Side chain changes in a minibinder against a Pezizales glyoxalase-like protein

The starting design was an 84-residue minibinder that laid three strands and part of a helix against a glyoxalase-like domain-containing protein from Pezizales. All structures and effects here were computed rather than measured, with each effect resting on how a structure prediction model rated the interface.

Target sequence: MAPAQIDHVVVLVPYQDLLDPPKWVTENFTLTPGGRHSDGKTENKLIVFSDGTYIELIAFINDNPSLRRGHPWGNKSYGFIDFALTTPAGSNFDYAGLRGRINQKSGSLGIDYDQPIEGGRKRDDGVDVRWKVTFPKNVVGAGVPGSDISRRGEIPFWCHDIAGRELRVDTAAANVTHPSGVKGIAQFTILVPDGKMDSYVDLYSSIMDSKPVRVFGTTRLPLETPISVPGLVKPWVFVEPPTLDVEKKRLQERGPGIIEIALRLGVEGKVGVGRPSIDENGVWIHFLK

Starting design: MSKEKIIFWKLFIESEDDGLLHFIHANQEVLREHILEYYEEYLEELDPELKDFLENMEEGDIEKVVERFAEYGVSLYIFKIEMN

In silico complex, binder last:
Amino acid sequence: MAPAQIDHVVVLVPYQDLLDPPKWVTENFTLTPGGRHSDGKTENKLIVFSDGTYIELIAFINDNPSLRRGHPWGNKSYGFIDFALTTPAGSNFDYAGLRGRINQKSGSLGIDYDQPIEGGRKRDDGVDVRWKVTFPKNVVGAGVPGSDISRRGEIPFWCHDIAGRELRVDTAAANVTHPSGVKGIAQFTILVPDGKMDSYVDLYSSIMDSKPVRVFGTTRLPLETPISVPGLVKPWVFVEPPTLDVEKKRLQERGPGIIEIALRLGVEGKVGVGRPSIDENGVWIHFLK
Amino acid sequence: MSKEKIIFWKLFIESEDDGLLHFIHANQEVLREHILEYYEEYLEELDPELKDFLENMEEGDIEKVVERFAEYGVSLYIFKIEMN
């Protein structure tokens, strides 16, 4: 199977934060205009990196509570709410292989994937962006009808462009040059229940078709990026149980999912210079050289 | 009534051979134990004199530790996180 790549991380923000981005955004990142999703419920802006990954800042339009009802993210708190994987441009997505790997190893968590469906948005310049998304769901008969909505954010979805990726993810120099110097995603941590660590590691290993690495008590999975940047170290996905009371509370309130990310600043001119972590409104972001 | 900050620490250890390691704890001493454990496994034979420095390390010494690990291609990142 073609190697799994990080496509993007999804951050839910108040609608006002899209209109007038807070300092934690503007001091660190260049924003790329987004658009309104075709479902008419959400609007976004993007933080696009040189390695082709990005952070999606998304909000329900006007913070309208009625738009949250029935939406897969409708019950999410502000902060990290989901993430997406992709495969190399021009490769075929092996949907059957994905489901086969999951069913063989990971049935204890009751996870499957729906068929790919088309999505899209219109850019501010009028260009239509189209993609296929493949969402996780519960195995049939494993739970409450419609409960596959509750697995969003715990289990990544897949995003594959119908038209060229550059229409959705524009890596022009102006878009990928950030005040912080960030070049890409270094890692993110998925917080999971302690008693379910092996099950989640097996599931993510099956989804990503990669072997976990366990060194010094750290459990992580390697991922690729859409664009290879010379000298930029490849990203990791860490899978961790809660250690601290604050993590246990976060797990209780939000369920399993991304708790934090680290971003890569690039090598030149960054030795010995620290940039403070971001800890704002459910967003933990660290900066690595 | 008054807000007290919850303080915890995050450590990354990164090398070309092993990739990225990640640790979190409320007690900074636990993170120093992880640094010492890594040193004993991979660096002790290369720089045995560093052991005394690591065992007597104070908070202000961390920049020197980072510089010494970097000489062997190992990057250390230590973050103090303050919440609420």

Below, residues numbered up to 84 belong to the binder, and all higher numbers to the target. The binder's second strand made backbone hydrogen bonds to the target's T218 and R220. Its first strand supplied two aromatic rings, F8 and F12, and two salt bridges, K10 to E260 and E14 to R264. The third strand covered W284, H286 and L288, while the first helix helped surround the target's loop residue F216. Each candidate was compared with the reference, meaning the best design up to that point.

The first candidate combined E14D with Y77G and was predicted to destabilize the complex. The shorter D14 kept the salt bridge to R264. Glycine in the third strand, however, gave up the tyrosine's packing against L288 and K289 and its hydrogen bond to the K289 backbone. The missing ring seemed the likelier cause, though the changes were not separated.

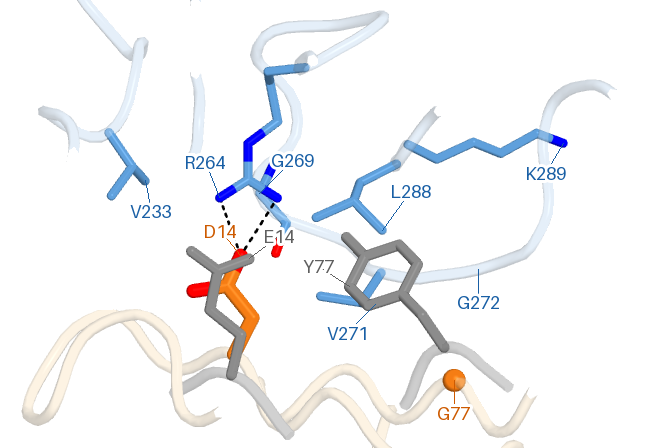
E14->D and Y77->G near target R264, L288 and K289, with old side chains gray, new ones orange and target residues blue. Dashes in these pictures mark polar contacts in a single prediction; the text goes by what most predictions agree on, which may be fewer bonds.

With L21->K and Y38->F, predicted binding was essentially unchanged. K21 lay against V215 and F216 as the leucine had, probably using the hydrocarbon part of its side chain. In the first helix, F38 still met F216 without the hydroxyl. Neither change was kept.

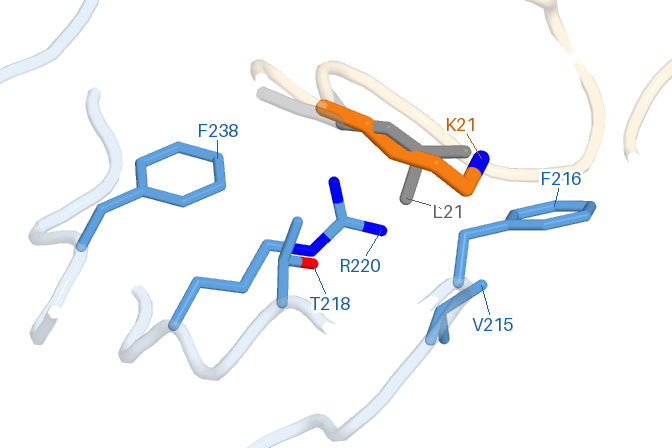
L21->K beside target V215 and F216.

E14->V made the design less likely to bind, by the model. Valine only grazed R264 and L288, and being short and uncharged it could not replace the salt bridge. New contacts between H22 and Q187 evidently did not compensate.

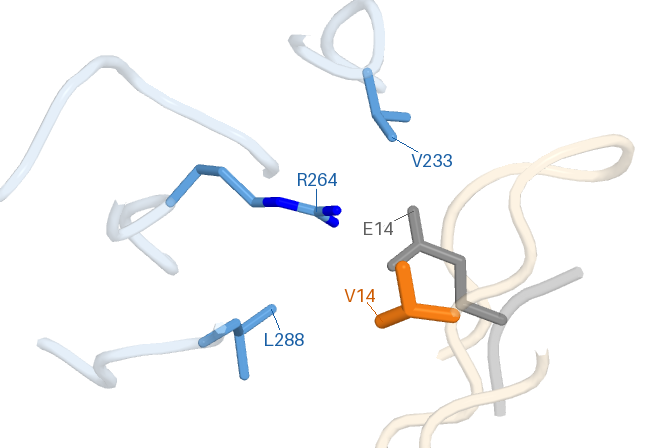
E14->V with target R264 and L288.

Pairing K10->I with M83->I brought a large predicted loss. K10 had rested against H286 and paired with E260, while M83 in the third strand had touched V246 and W284. The model could not place this candidate reliably, so its new contacts were unknown. Removing the positive partner of E260 was a plausible cause, but M83->I may have contributed.

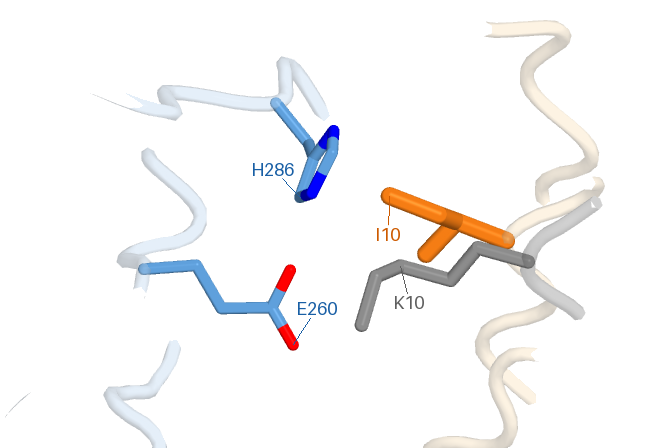
K10->I near target E260 and H286, with the candidate overlaid on the reference's pose.

Predicted binding was reduced by E14->W. Tryptophan removed the charge that had paired with R264, and no dependable pose showed where the ring went. Since both a small and a large uncharged residue fared worse here, the position appeared to favor an acid.

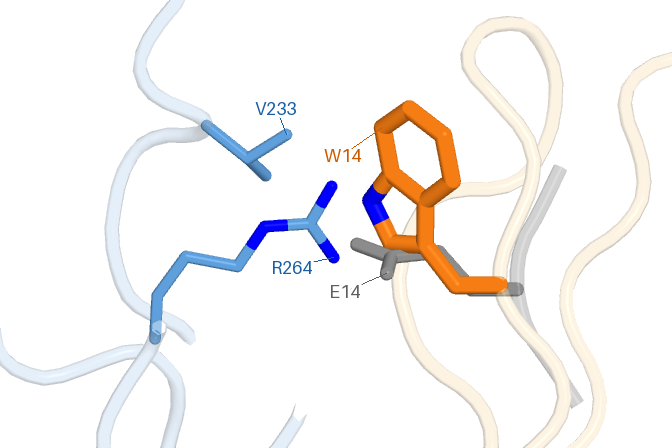
E14->W near target V233 and R264.

F12->Y with E37->D left the prediction about level. F12 had sat among Q187, A262, H286 and L288. Tyrosine kept Q187 and L288 and added a hydrogen bond to Q187, perhaps offsetting the packing it lost. The shorter D37 in the first helix all but let go of F216. The starting design remained the reference.

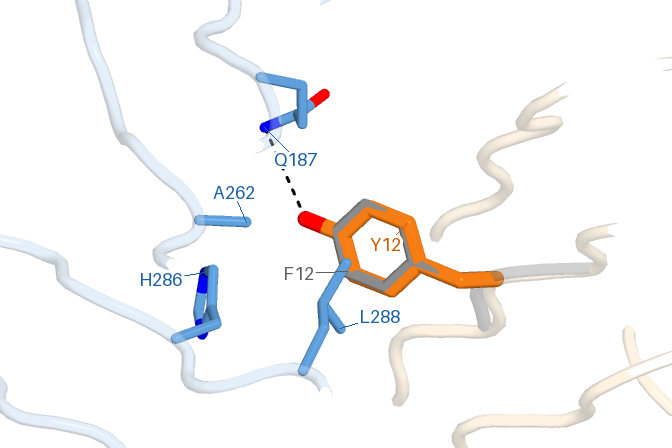
F12->Y among target Q187, A262, H286 and L288.

On its own, H22->Y made no real difference to predicted binding. This second-strand histidine had hydrogen bonded to E240 and E260 and made a backbone bond to T218. Tyrosine instead leaned on F238 and E260, and the salt bridge from K10 to E260 disappeared. The contacts did not explain why those losses cost so little, and the change was not kept.

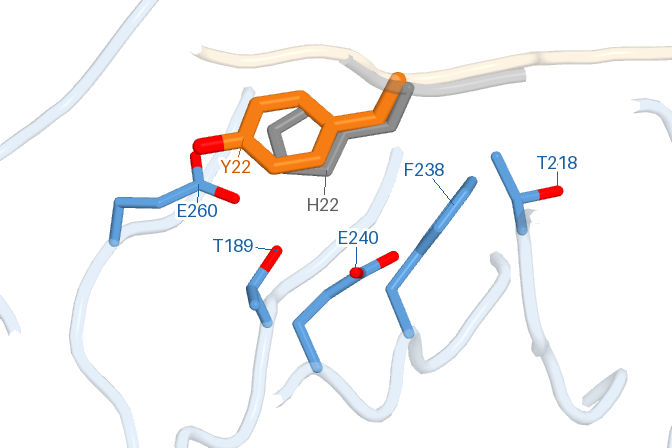
H22->Y with target T218, F238, E240 and E260.

D18->N was predicted to stabilize the complex. Both residues made the same backbone hydrogen bond from the second strand to R220, so the contacts offered no explanation. Asparagine has nearly the shape of aspartate without the charge, and might be easier to shield from water. This candidate became the reference, carrying N18 forward.

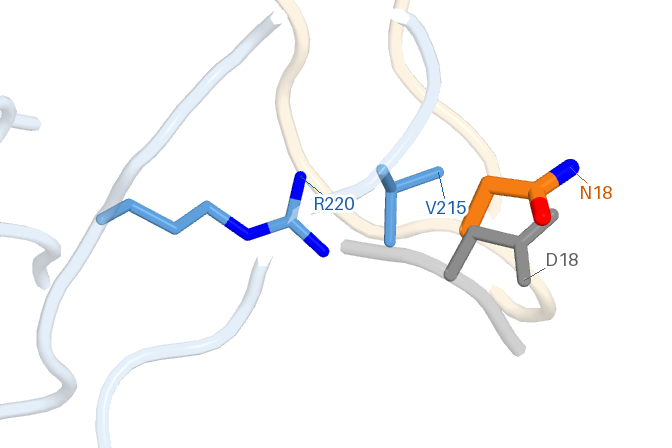
D18->N beside target V215 and R220.

A predicted loss followed F8->K. In the reference, the ring lay on a hydrophobic patch formed by L244, V246 and W284. Lysine reached L244 and W284 but not V246, and the backbone bond between H22 and T218 also went. A flexible, charged chain was presumably a poorer cover for this patch.

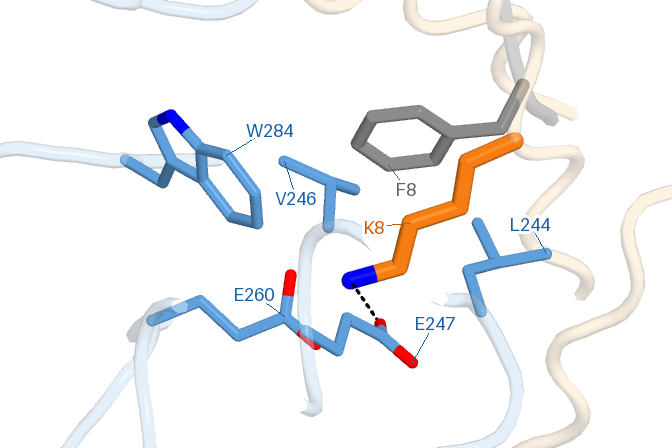
F8->K against target L244, V246 and W284.

Combining H22->Y with F79->M reduced predicted binding. Y22 touched F238 and hydrogen bonded to E260, but lost the bonds to T218 and E240. In the third strand, methionine kept the contact F79 had with H286 but missed L288. Because H22->Y alone had been neutral, suspicion fell on F79->M, although that earlier comparison lacked N18.

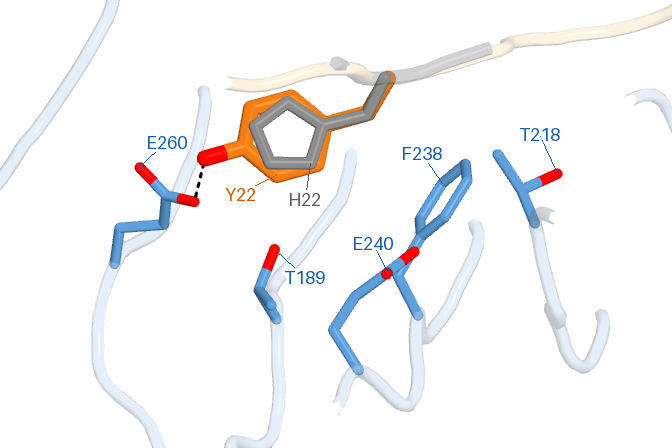
H22->Y, from the candidate also carrying F79->M, near target F238, E240 and E260.

The candidate with H22->F and F79->V was less likely to bind, by the model. F22 contacted Q187, F238 and E260 but made none of the histidine's hydrogen bonds. The small V79 fell away from H286 and L288 and only brushed S277. This fit a preference for a ring at position 79, though either change could have been responsible.

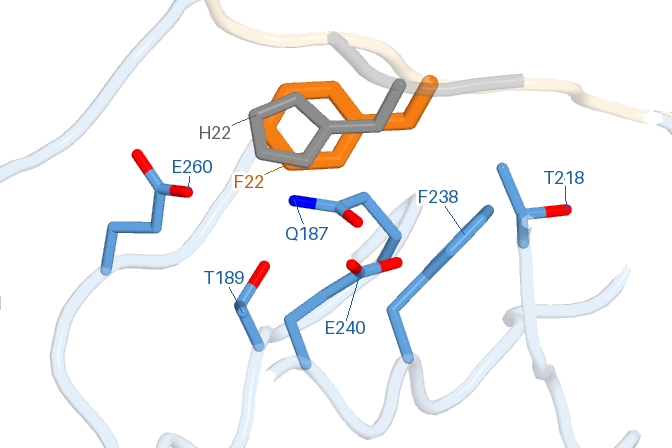
H22->F among target Q187, F238, E240 and E260.

H25->A together with Y42->E gave a large predicted gain. Position 25, in the second strand, hardly reached L244 before or after. In the first helix, Y42 had no consistent target contact in the reference, whereas E42 settled against F216. That modest difference did not account for the size of the gain, and neither change could be credited alone. Both joined N18 in the new reference.

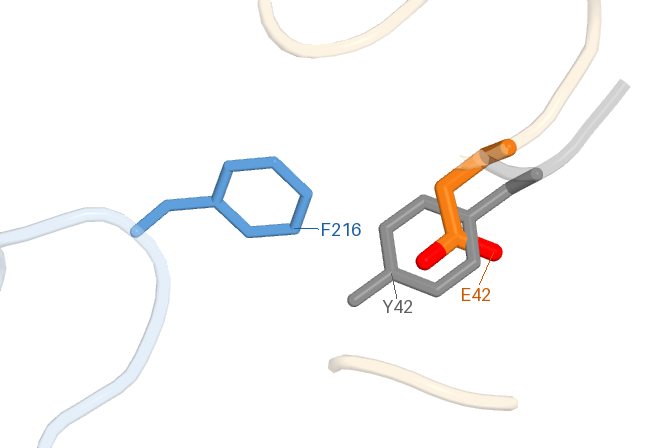
Y42->E next to target F216.

F12->Q was predicted to destabilize the complex strongly. Glutamine hydrogen bonded to Q187 and still touched L288, but lost A262 and H286, while L20 came away from F238. Tyrosine had earlier made a similar trade with little effect, which suggested that the bulk of an aromatic ring mattered more here than the hydrogen bond.

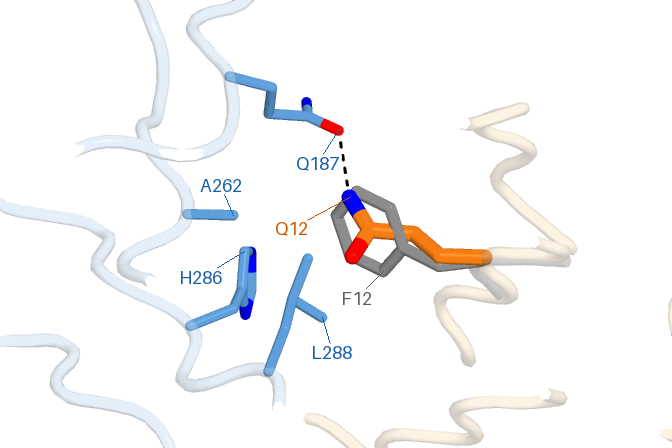
F12->Q with target Q187, A262, H286 and L288.

Predicted binding held steady with S75->V. The third-strand serine had only skimmed V271, and valine did little more, skimming V271 and K289 while V66 lost its contact with V271. Extra hydrophobic bulk seemed to find little to cover at this edge, and serine stayed.

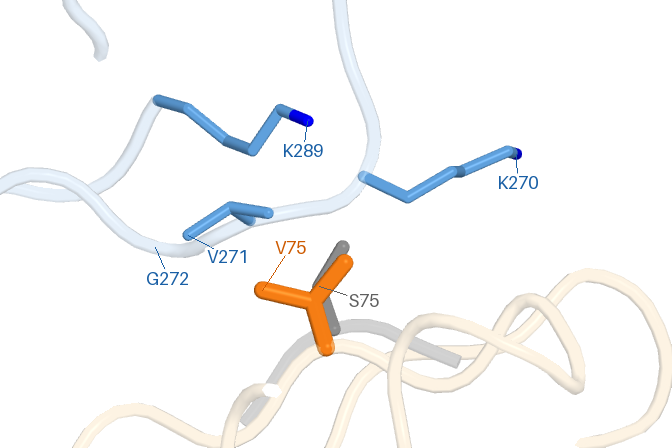
S75->V near target V271 and K289.

G19->Y came out as a predicted loss. The second-strand glycine had scarcely met R220. Tyrosine pressed against it, but the neighboring N18 lost its backbone hydrogen bond to R220 and picked up V233. The added ring may have disturbed the way the strand lined up with the target.

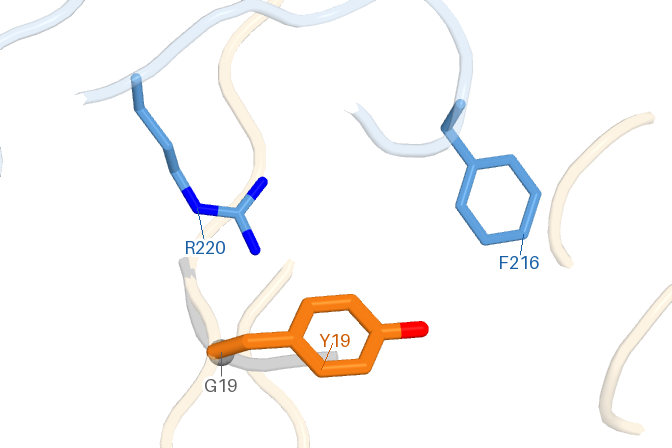
G19->Y beside target F216 and R220.

E41->D was about neutral in the prediction and was not carried forward. Both acids reached F216 from the first helix, so the exact side chain length seemed unimportant there.

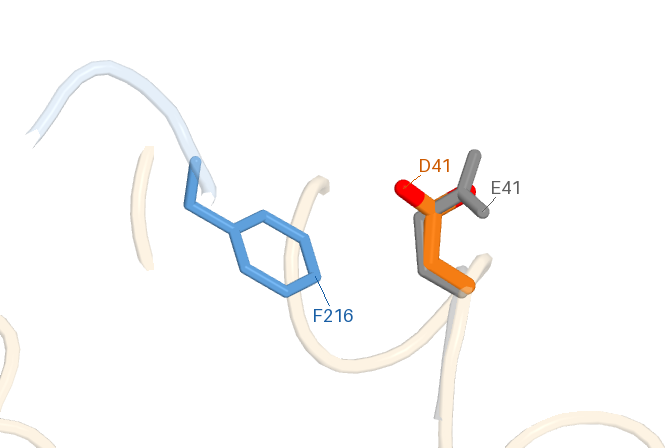
E41->D next to target F216.

With I24->P, predicted binding improved. Isoleucine in the second strand had contacted L244 and E247, and proline kept only L244. K10 gained a salt bridge to E247, I6 met V246 in place of M83, and V66 shifted from V271 to G272, while H22 lost its hydrogen bond to E260. The compact proline may have left E247 free for the lysine, or stiffened the backbone in a useful shape. The change was kept.

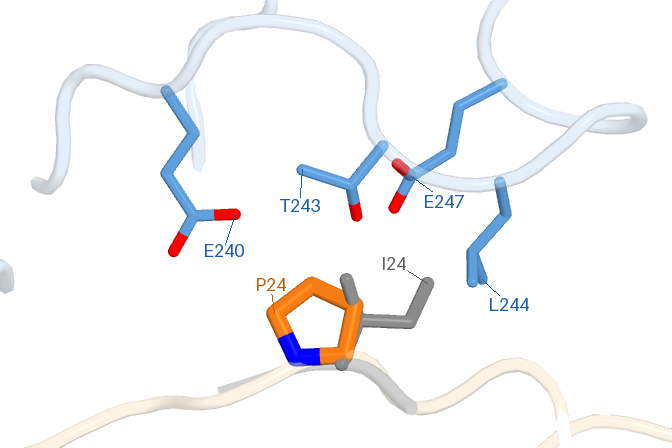
I24->P near target L244 and E247.

The best design overall therefore carried D18->N, I24->P, H25->A and Y42->E. By the model it was far more likely to bind than the start, and its interface was predicted with confidence.

Final design: MSKEKIIFWKLFIESEDNGLLHFPAANQEVLREHILEYYEEELEELDPELKDFLENMEEGDIEKVVERFAEYGVSLYIFKIEMN

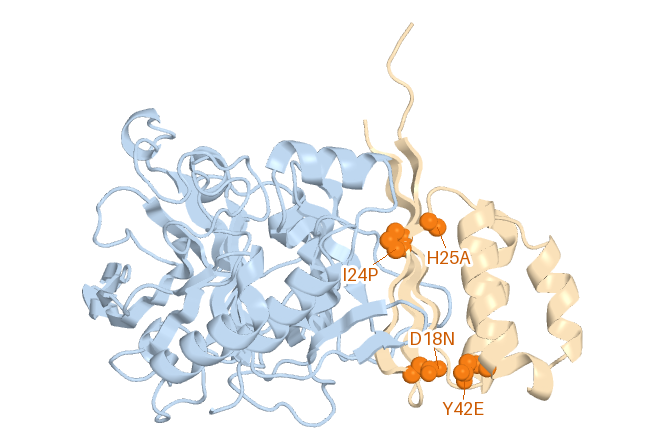
The whole final complex, with the target pale blue, the binder pale orange and side chains that differ from the start as orange spheres.

Taken together, the predictions favored aromatic rings on the target's hydrophobic surfaces. The clearest cases were F8 over L244, V246 and W284, and F12 beside Q187, H286 and L288. Y77 and F79 around L288 probably belonged in this group, although they were changed only in pairs. The predictions also favored an acid at position 14 facing R264 and, less certainly, a lysine at position 10 near E247 and E260.

Along the second strand, the favored design kept backbone hydrogen bonds to T218 and R220, with a neutral asparagine at 18, glycine at 19 and proline at 24. Alanine at 25 and the helix's glutamate at 42 were supported only as a pair. Positions 21, 37, 38 and 41 around F216 tolerated the changes tried, and position 22 accepted tyrosine. The things to avoid, by the model, were replacing the rings at 8 or 12 with flexible polar chains, removing the charge at 14, adding bulk at 19 and, probably, stripping the rings from the third strand.